Edits to a minibinder against choline-phosphate cytidylyltransferase

The target was choline-phosphate cytidylyltransferase from Mesangiospermae.

Target sequence: MARVSNAKKRQGAKPASALSSTDTSTAAKRKAEDDRPVRVYADGIFDLFHFGHARALEQAKMLFPNTYLLVGCCNDELTYRYKGKTVMTQEERYESLRHCKWVDEVIPDAPWVLTQEFIDKHQIDYVAHDALPYV

Starting 75-residue binder: QEFDKDELIENVEDDFDAEKEMFEYIRKHFGLSPEQLERLRERLEEVKEDLKKDPYIGGSKKSYFRYMWDFIIGR

In silico complex, binder last:
Amino acid sequence: MARVSNAKKRQGAKPASALSSTDTSTAAKRKAEDDRPVRVYADGIFDLFHFGHARALEQAKMLFPNTYLLVGCCNDELTYRYKGKTVMTQEERYESLRHCKWVDEVIPDAPWVLTQEFIDKHQIDYVAHDALPYV
Amino acid sequence: QEFDKDELIENVEDDFDAEKEMFEYIRKHFGLSPEQLERLRERLEEVKEDLKKDPYIGGSKKSYFRYMWDFIIGR
């Protein structure tokens, strides 16, 4: 979910290899915005938020010198459908993320499967895949 | 300190209950409300049932503990 690797399909959401590719030079308008933050998206359930979650979010925040880290958190209904019950409610999970210093914006009701529409809506430049606690 | 799986197997294999051990670990290290503790119990039961569908992952009861940990604490 947090990665574009295996799902490989979203040409707008590049894997870690794209961070070193020519994707950064696509349009002239993007070049004119050199000072704007790179918008990095990470997602998850973040149930029982712990220091491992926080360290992974720190890594995502540090991907670029000027990163704006958006973190999507799935709601209870969606999580129950695809994974199962959580210990913390969605409101508790959202609030935990708001207390994490690395997180610039929490997106509640995050989709289980990342879509191009979602990427465009939130102007996501990169999706973090190696910076998340991946057990 | 490294987890000693051989010692765990010898000492608790016949009575090993990964669900009980995981519940107590989480209860001890998180300040959960009574409602959250009940949800924890329900979640652990779900994970236990899910793990039964693949009884040969790891090949032992200690593998249940590892997979429960990954299901609960991971992501």

Every structure and binding outcome reported here was computed, not measured.

In step 1, Leu32Trp+Gln36Asn was a step backward from the starting design in predicted binding. The binder's loop residue Leu32 had rested against target Leu48, while Gln36, in helix 3, had packed against target Met88 and hydrogen-bonded to Glu92. The variant could not be placed reliably. Tryptophan may have been too bulky, or asparagine too short to reach Glu92. The starting design remained the current lead.

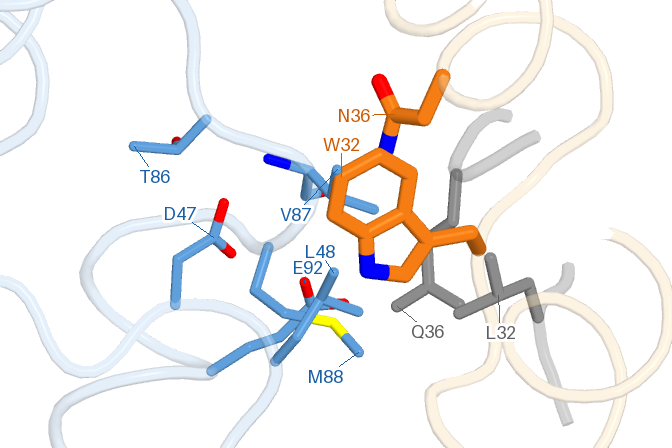
Leu32Trp+Gln36Asn overlaid on the earlier pose near target Leu48, Met88 and Glu92, with old side chains gray, new ones orange and target residues blue. Throughout, dashed lines are the polar contacts of just the one model drawn; the description keeps to bonds found in a majority of the models.

In step 2, the predictions made Gln36Leu+Arg43Leu+Glu46Arg a large loss for binding, and it was dropped. All three positions lay in binder helix 3. Arg43 had hydrogen-bonded to the backbone of target Lys83 and Lys85, and Glu46 had lain against Gly84 and Lys85, bonding to the latter's backbone. No dependable pose emerged. Leucine side chains cannot form hydrogen bonds, and Arg46 would have brought positive charge toward two target lysines.

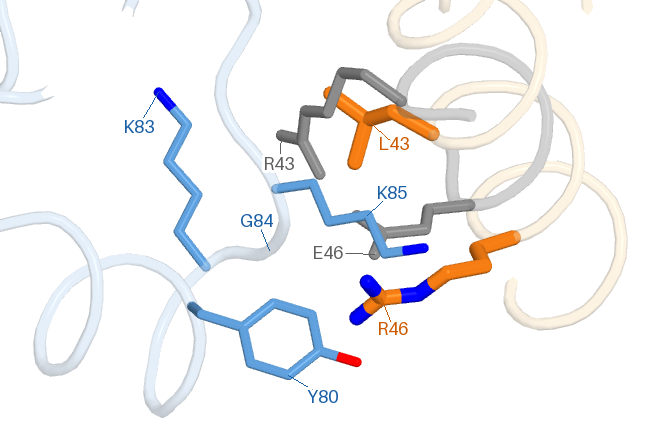
Arg43Leu and Glu46Arg overlaid on the earlier pose near target Lys83, Gly84 and Lys85.

In step 3, the Arg39Ala+Glu46Gln+Asp70Lys form was predicted to grip the target less tightly and was discarded. Arg39, in binder helix 3, had packed against target Val87, bonded to its backbone and formed a salt bridge with Glu92, all beyond alanine's reach. Gln46 removed a negative charge near target Lys85, while Asp70, in helix 4, had made no lasting contact. The variant's position remained uncertain.

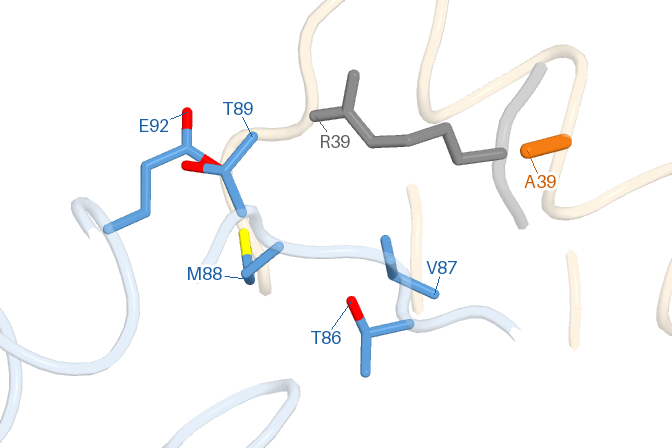
Arg39Ala overlaid on the earlier pose near target Val87 and Glu92.

In step 4, Ile26Met+Arg39Met+Glu42Asp fell behind the current lead in modelled binding and was not kept. Ile26, in binder helix 2, had packed against target Leu48, and Glu42, in helix 3, had formed a salt bridge with target Lys85. No reliable complex was obtained. Methionine retained much of Arg39's length but neither its charge nor its hydrogen bonding, and the shorter Asp42 may have strained the salt bridge.

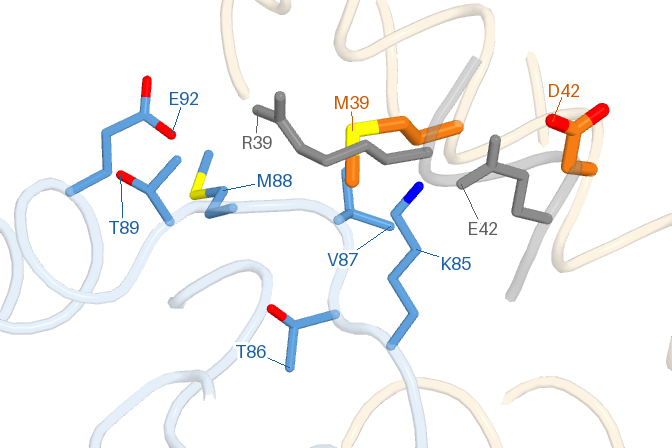
Arg39Met and Glu42Asp near target Lys85, Val87 and Glu92.

In step 5, Met22Phe+Phe71Glu+Arg75Val was a computed gain for binding and became the current lead. At the binder's C-terminus, Arg75 had lain against target Met1, whereas Val75 packed against His53 and Pro133, rings that plausibly suited a compact nonpolar group. Glu71, in helix 4, grazed target Lys83 as phenylalanine had, and also brushed Tyr134. Position 22, in helix 2, stayed out of contact, and binder Arg43 lost its bond to the Lys83 backbone. No single edit could be credited.

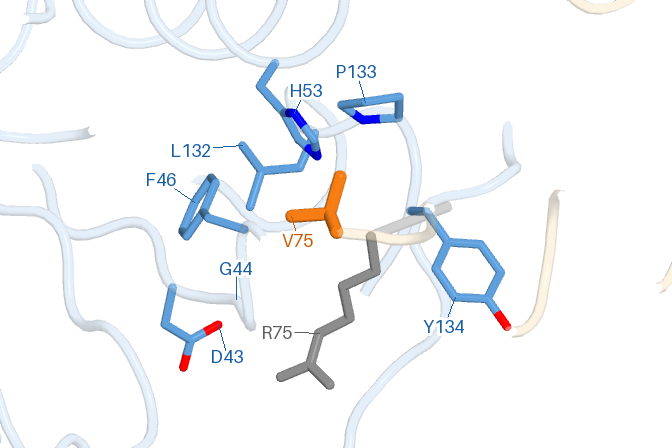
Arg75Val near target His53, Pro133 and Tyr134.

In step 6, the Gln36Tyr+Leu40Tyr form was expected to hold the target far less tightly and was set aside. Leu40, in binder helix 3, had packed against target Val87, one helical turn from Gln36 and its contacts with Met88 and Glu92. The variant had no trustworthy pose. Two large rings may have crowded the helix away from the target loop.

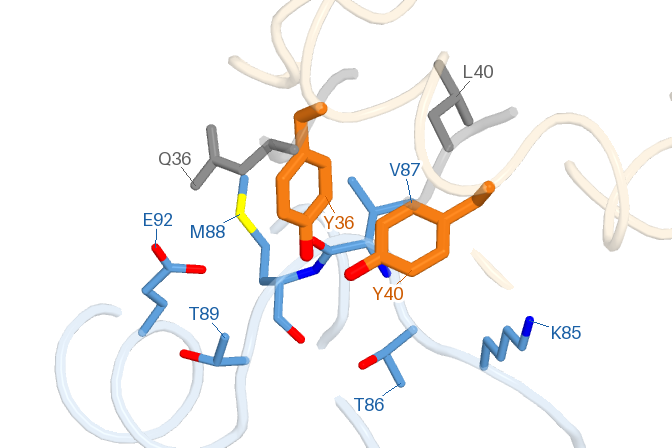
Gln36Tyr+Leu40Tyr overlaid on the earlier pose near target Val87, Met88 and Glu92.

In step 7, Glu46Pro+Val75Leu marked a large retreat from the current lead in predicted binding and was rejected. Binder Glu46 had engaged target Gly84 and Lys85, and Val75 had met His53 and Pro133. Placement was again unreliable. Proline removed the hydrogen-bonding side chain and probably distorted helix 3, so the effect of the larger Leu75 could not be judged.

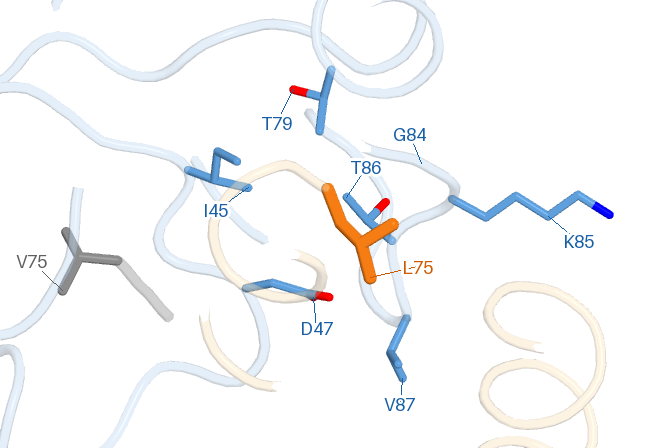
Val75Leu overlaid on the earlier pose, with target Asp47, Gly84, Lys85 and Val87 among the residues drawn.

In step 8, Arg43Ser+Glu46Asp+Asp70Trp was a modelled loss for binding and was not retained. In the current lead, Arg43 only skimmed target residues 83 to 85, Glu46 still bonded to the Lys85 backbone, and Asp70 made a backbone hydrogen bond with target Tyr134. The variant gave no convincing pose. Shortening two side chains on helix 3 may have left the target loop out of reach, although the bulky Trp70 could also have interfered.

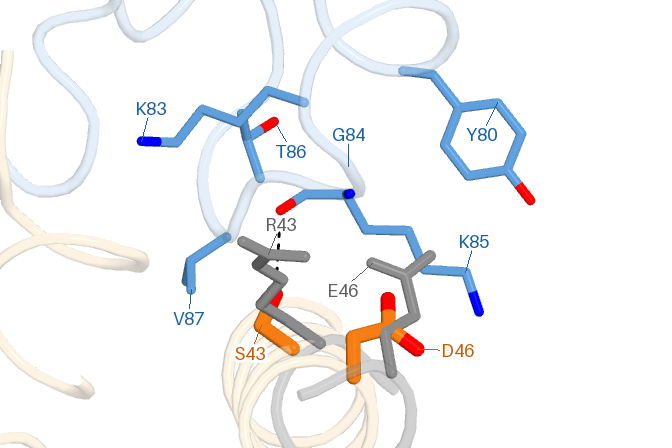
Glu46Asp and Arg43Ser near target Lys83, Gly84 and Lys85.

In step 9, the Asp4Thr+Ile73Leu form was predicted to grip the target more tightly and became the current lead. Leu73, in binder helix 4, preserved isoleucine's packing against target Leu48 and His50 and added a backbone hydrogen bond to His50. The binder shifted, and its Glu71 gained a backbone hydrogen bond with target Lys83. Leucine branches farther from the main chain, which may have let the backbone settle better. Position 4, in the N-terminal loop, had no persistent contact before or after, but an indirect contribution remained possible.

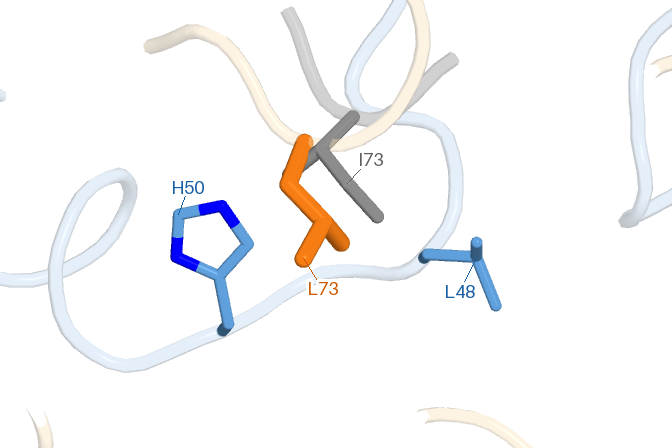
Ile73Leu beside target Leu48 and His50.

In step 10, Glu2Asn+Arg43Ile fell far below the current lead in computed binding and was dropped. Binder Glu2 had packed against target Phe51, a contact Asn2 did not keep. Ile43 removed a positive charge near target Lys83 and packed against Lys85, Thr86 and Val87, but the pose moved. Binder Gln36 left Met88, and Glu46 traded its Gly84 packing and Lys85 backbone bond for a salt bridge with Lys85. The new contacts apparently did not compensate for those displaced.

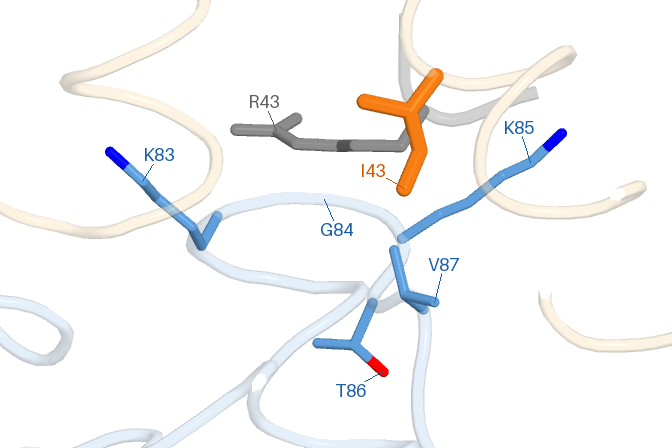
Arg43Ile near target Lys83, Lys85, Thr86 and Val87.

In step 11, Glu7Arg+Gln36Lys was a predicted gain for binding and was carried forward. Binder Lys36 kept the packing against target Met88, replaced glutamine's hydrogen bond to Glu92 with a salt bridge, and both packed against Val87 and bonded to its backbone. Binder Arg39 gained a bond to the target Thr86 backbone, while Ile26 lost its packing against Leu48. A slender chain with a positive tip seemed well matched to nonpolar residues beside an acid. Position 7, in helix 1, stayed out of contact, making Lys36 the likelier, though unproven, cause.

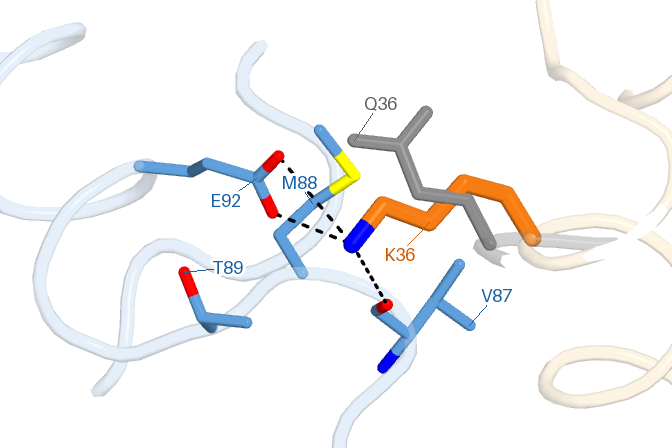
Gln36Lys near target Val87, Met88 and Glu92.

In step 12, the Phe3Leu+Lys5Arg+Asp15Ser form had a weaker modelled hold on the target and was discarded. Binder loop positions 3 and 15 made no lasting contact in either design. Lys5, in helix 1, had grazed target Tyr134, which Arg5 did not, and binder Ile26 regained its packing against target Leu48. These small differences did not explain the decline.

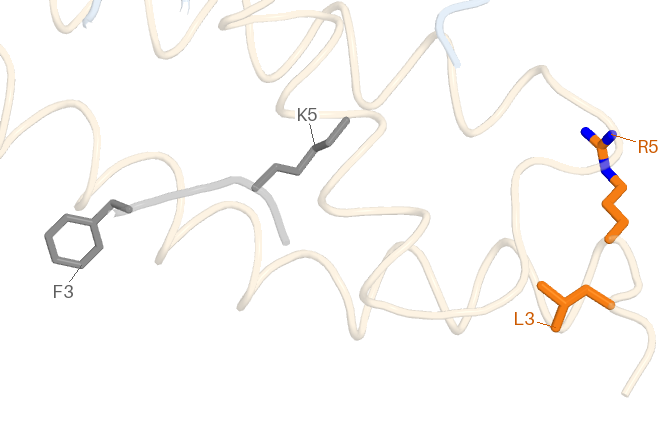
Lys5Arg and Phe3Leu with the old binder overlaid on the new pose and no target residue close enough to draw.

In step 13, Tyr25Val+Leu51Ala improved on the current lead in predicted binding and replaced it. Neither binder position, in helices 2 and 3 respectively, held a stable target contact before or after. Elsewhere, binder Phe3 came to rest against target His50 and Thr4 against Phe51, while Gly74 lost a backbone hydrogen bond with His53. The smaller side chains may have altered the binder's own packing and so repositioned its N-terminal loop.

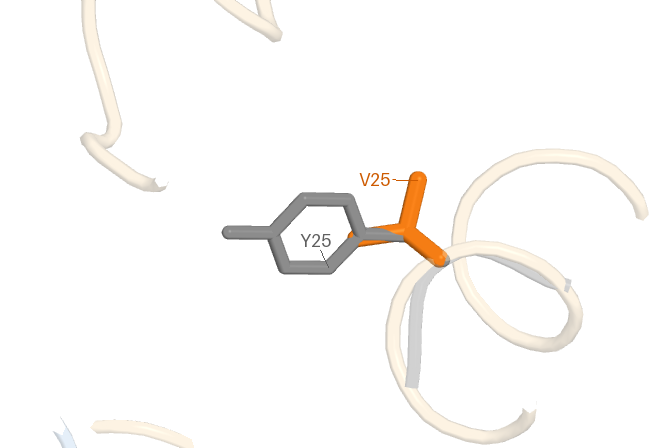
Tyr25Val, with no target residue close enough to draw.

In step 14, Phe3Ser+Glu42Asp+Ile72Asn was computed to be a heavy loss for binding and was rejected. Serine removed the binder ring that lay against target His50, and aspartate shortened the salt-bridge partner of target Lys85. Ile72, in helix 4, had only lightly met target Asp47 and Leu48, but a polar replacement may have disturbed local packing. With no reliable pose, these explanations remained tentative.

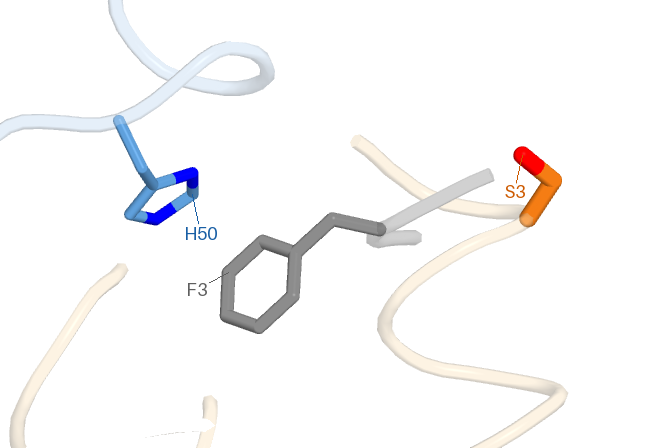
Phe3Ser overlaid on the earlier pose beside target His50.

In step 15, the Glu2Pro+Phe16Gly+Lys28Asp form was expected to grip the target more tightly and became the current lead. Binder Glu2 had by then made only glancing contact with target Phe51, whereas Pro2 packed against it. Proline often sits well on aromatic rings and may also have stiffened the N-terminus. Positions 16, in a loop, and 28, in helix 2, stayed out of contact, and their share of the gain was unknown.

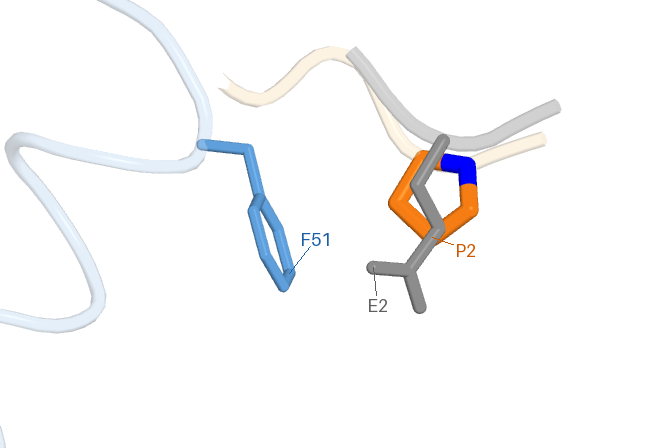
Glu2Pro beside target Phe51.

In step 16, Ile26Met+Arg39His+Glu42Gln was a major setback in modelled binding and was not kept. Binder Ile26 had only brushed target Leu48, but Arg39 had bonded to the backbone of both Thr86 and Val87 and packed against Val87. Histidine probably lacked the reach to do likewise, and neutral Gln42 could not form the salt bridge with target Lys85. The complex could not be modelled with confidence.

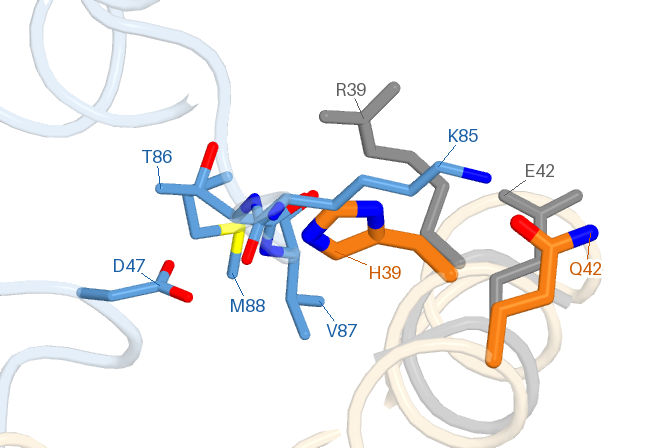
Arg39His and Glu42Gln overlaid on the earlier pose near target Lys85, Thr86 and Val87.

In step 17, Pro2Met+Glu46Asp was a large predicted loss for binding and was dropped. Binder Met2 did not keep proline's contact with target Phe51, and Asp46 kept none of glutamate's contacts with Gly84 and Lys85. The pose shifted, bringing binder Phe30 against target Phe49 and moving Arg43 away from Lys83, but breaking Glu71's backbone bond with Lys83. Aspartate has the same charge as glutamate, so its lost contacts suggested that length mattered at position 46.

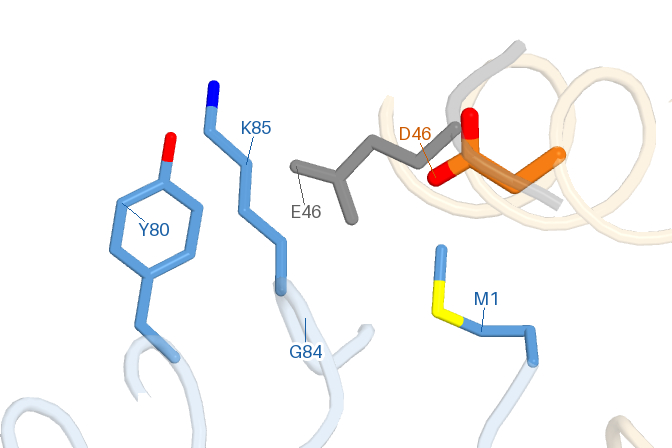
Glu46Asp near target Tyr80, Gly84 and Lys85.

In step 18, the Lys5Arg+Tyr64Leu form was predicted to hold the target about as tightly as the current lead, which was retained. Neither binder position, in helices 1 and 4, made lasting target contact in either design. Binder Arg43 gained packing against target Lys85 while Glu46 lost it against Gly84, a plausibly even exchange.

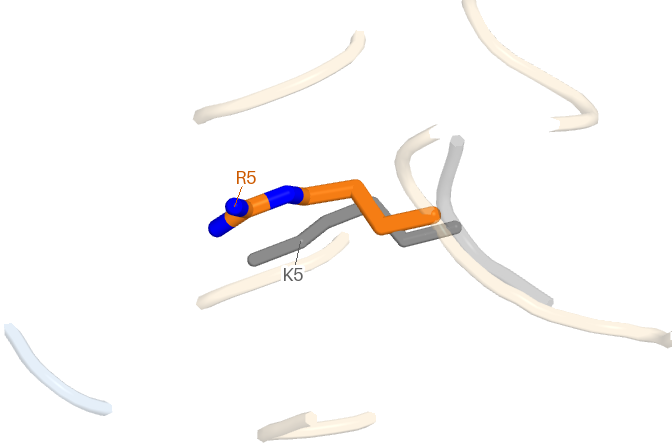
Lys5Arg, with no target residue close enough to draw.

In step 19, Phe3Tyr+Lys36Arg+Glu46Leu fell far behind the current lead in computed binding and was rejected. Tyrosine added a hydroxyl to the binder ring facing target His50. Arginine kept Lys36's charge, but its broader tip may have fitted poorly among target Val87, Met88 and Glu92. Leu46 could not supply glutamate's hydrogen bond to the target Lys85 backbone. No dependable pose was available to separate these effects.

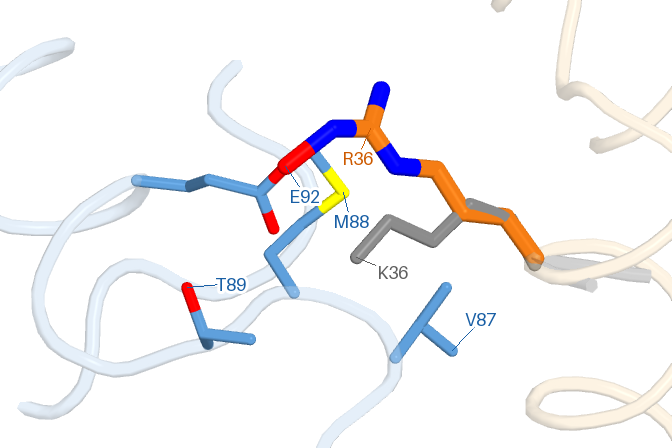
Lys36Arg near target Val87, Met88 and Glu92.

The best design overall came from step 15 and also carried the edits of steps 5, 9, 11 and 13. Its predicted binding was far better than that of the starting design, and its interface was modelled with confidence.

Final sequence: QPFTKDRLIENVEDDGDAEKEFFEVIRDHFGLSPEKLERLRERLEEVKEDAKKDPYIGGSKKSYFRYMWDEILGV

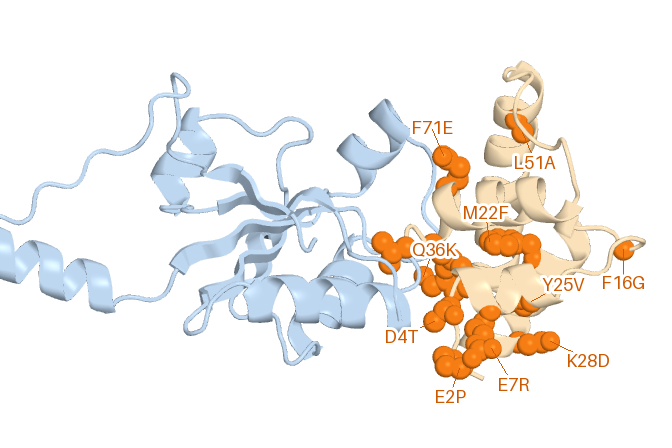
The whole final complex, with the target pale blue, the binder pale orange and side chains that differ from the start as orange spheres.

Although edits were never tested singly, the predictions favored a binder that engaged two target regions. Along the first, target Lys83 to Glu92, they favored long charged side chains on helix 3: Lys36 for Val87, Met88 and Glu92, Arg39 for the Thr86 and Val87 backbone, Glu42 for the charge of Lys85, and Glu46 for Gly84 and the Lys85 backbone. Binder Leu40 supplied nonpolar packing against Val87, and Glu71 a backbone bond with Lys83.

Around the second, target Leu48 to His53, they favored mostly nonpolar groups: binder Pro2 and Thr4 against Phe51, Phe3 against His50, Phe30 and Leu73 against Leu48 and His50, and the compact Val75 against Gly52 and His53. The backbone of Leu73 also bonded to both target histidines.

The predictions disfavored every variant that replaced binder Arg39, Glu42 or Glu46, including those that merely shortened an acid, as well as every variant that replaced Arg43, despite its like charge near target Lys83. They also argued for avoiding paired aromatic rings at binder positions 36 and 40, and proline within helix 3.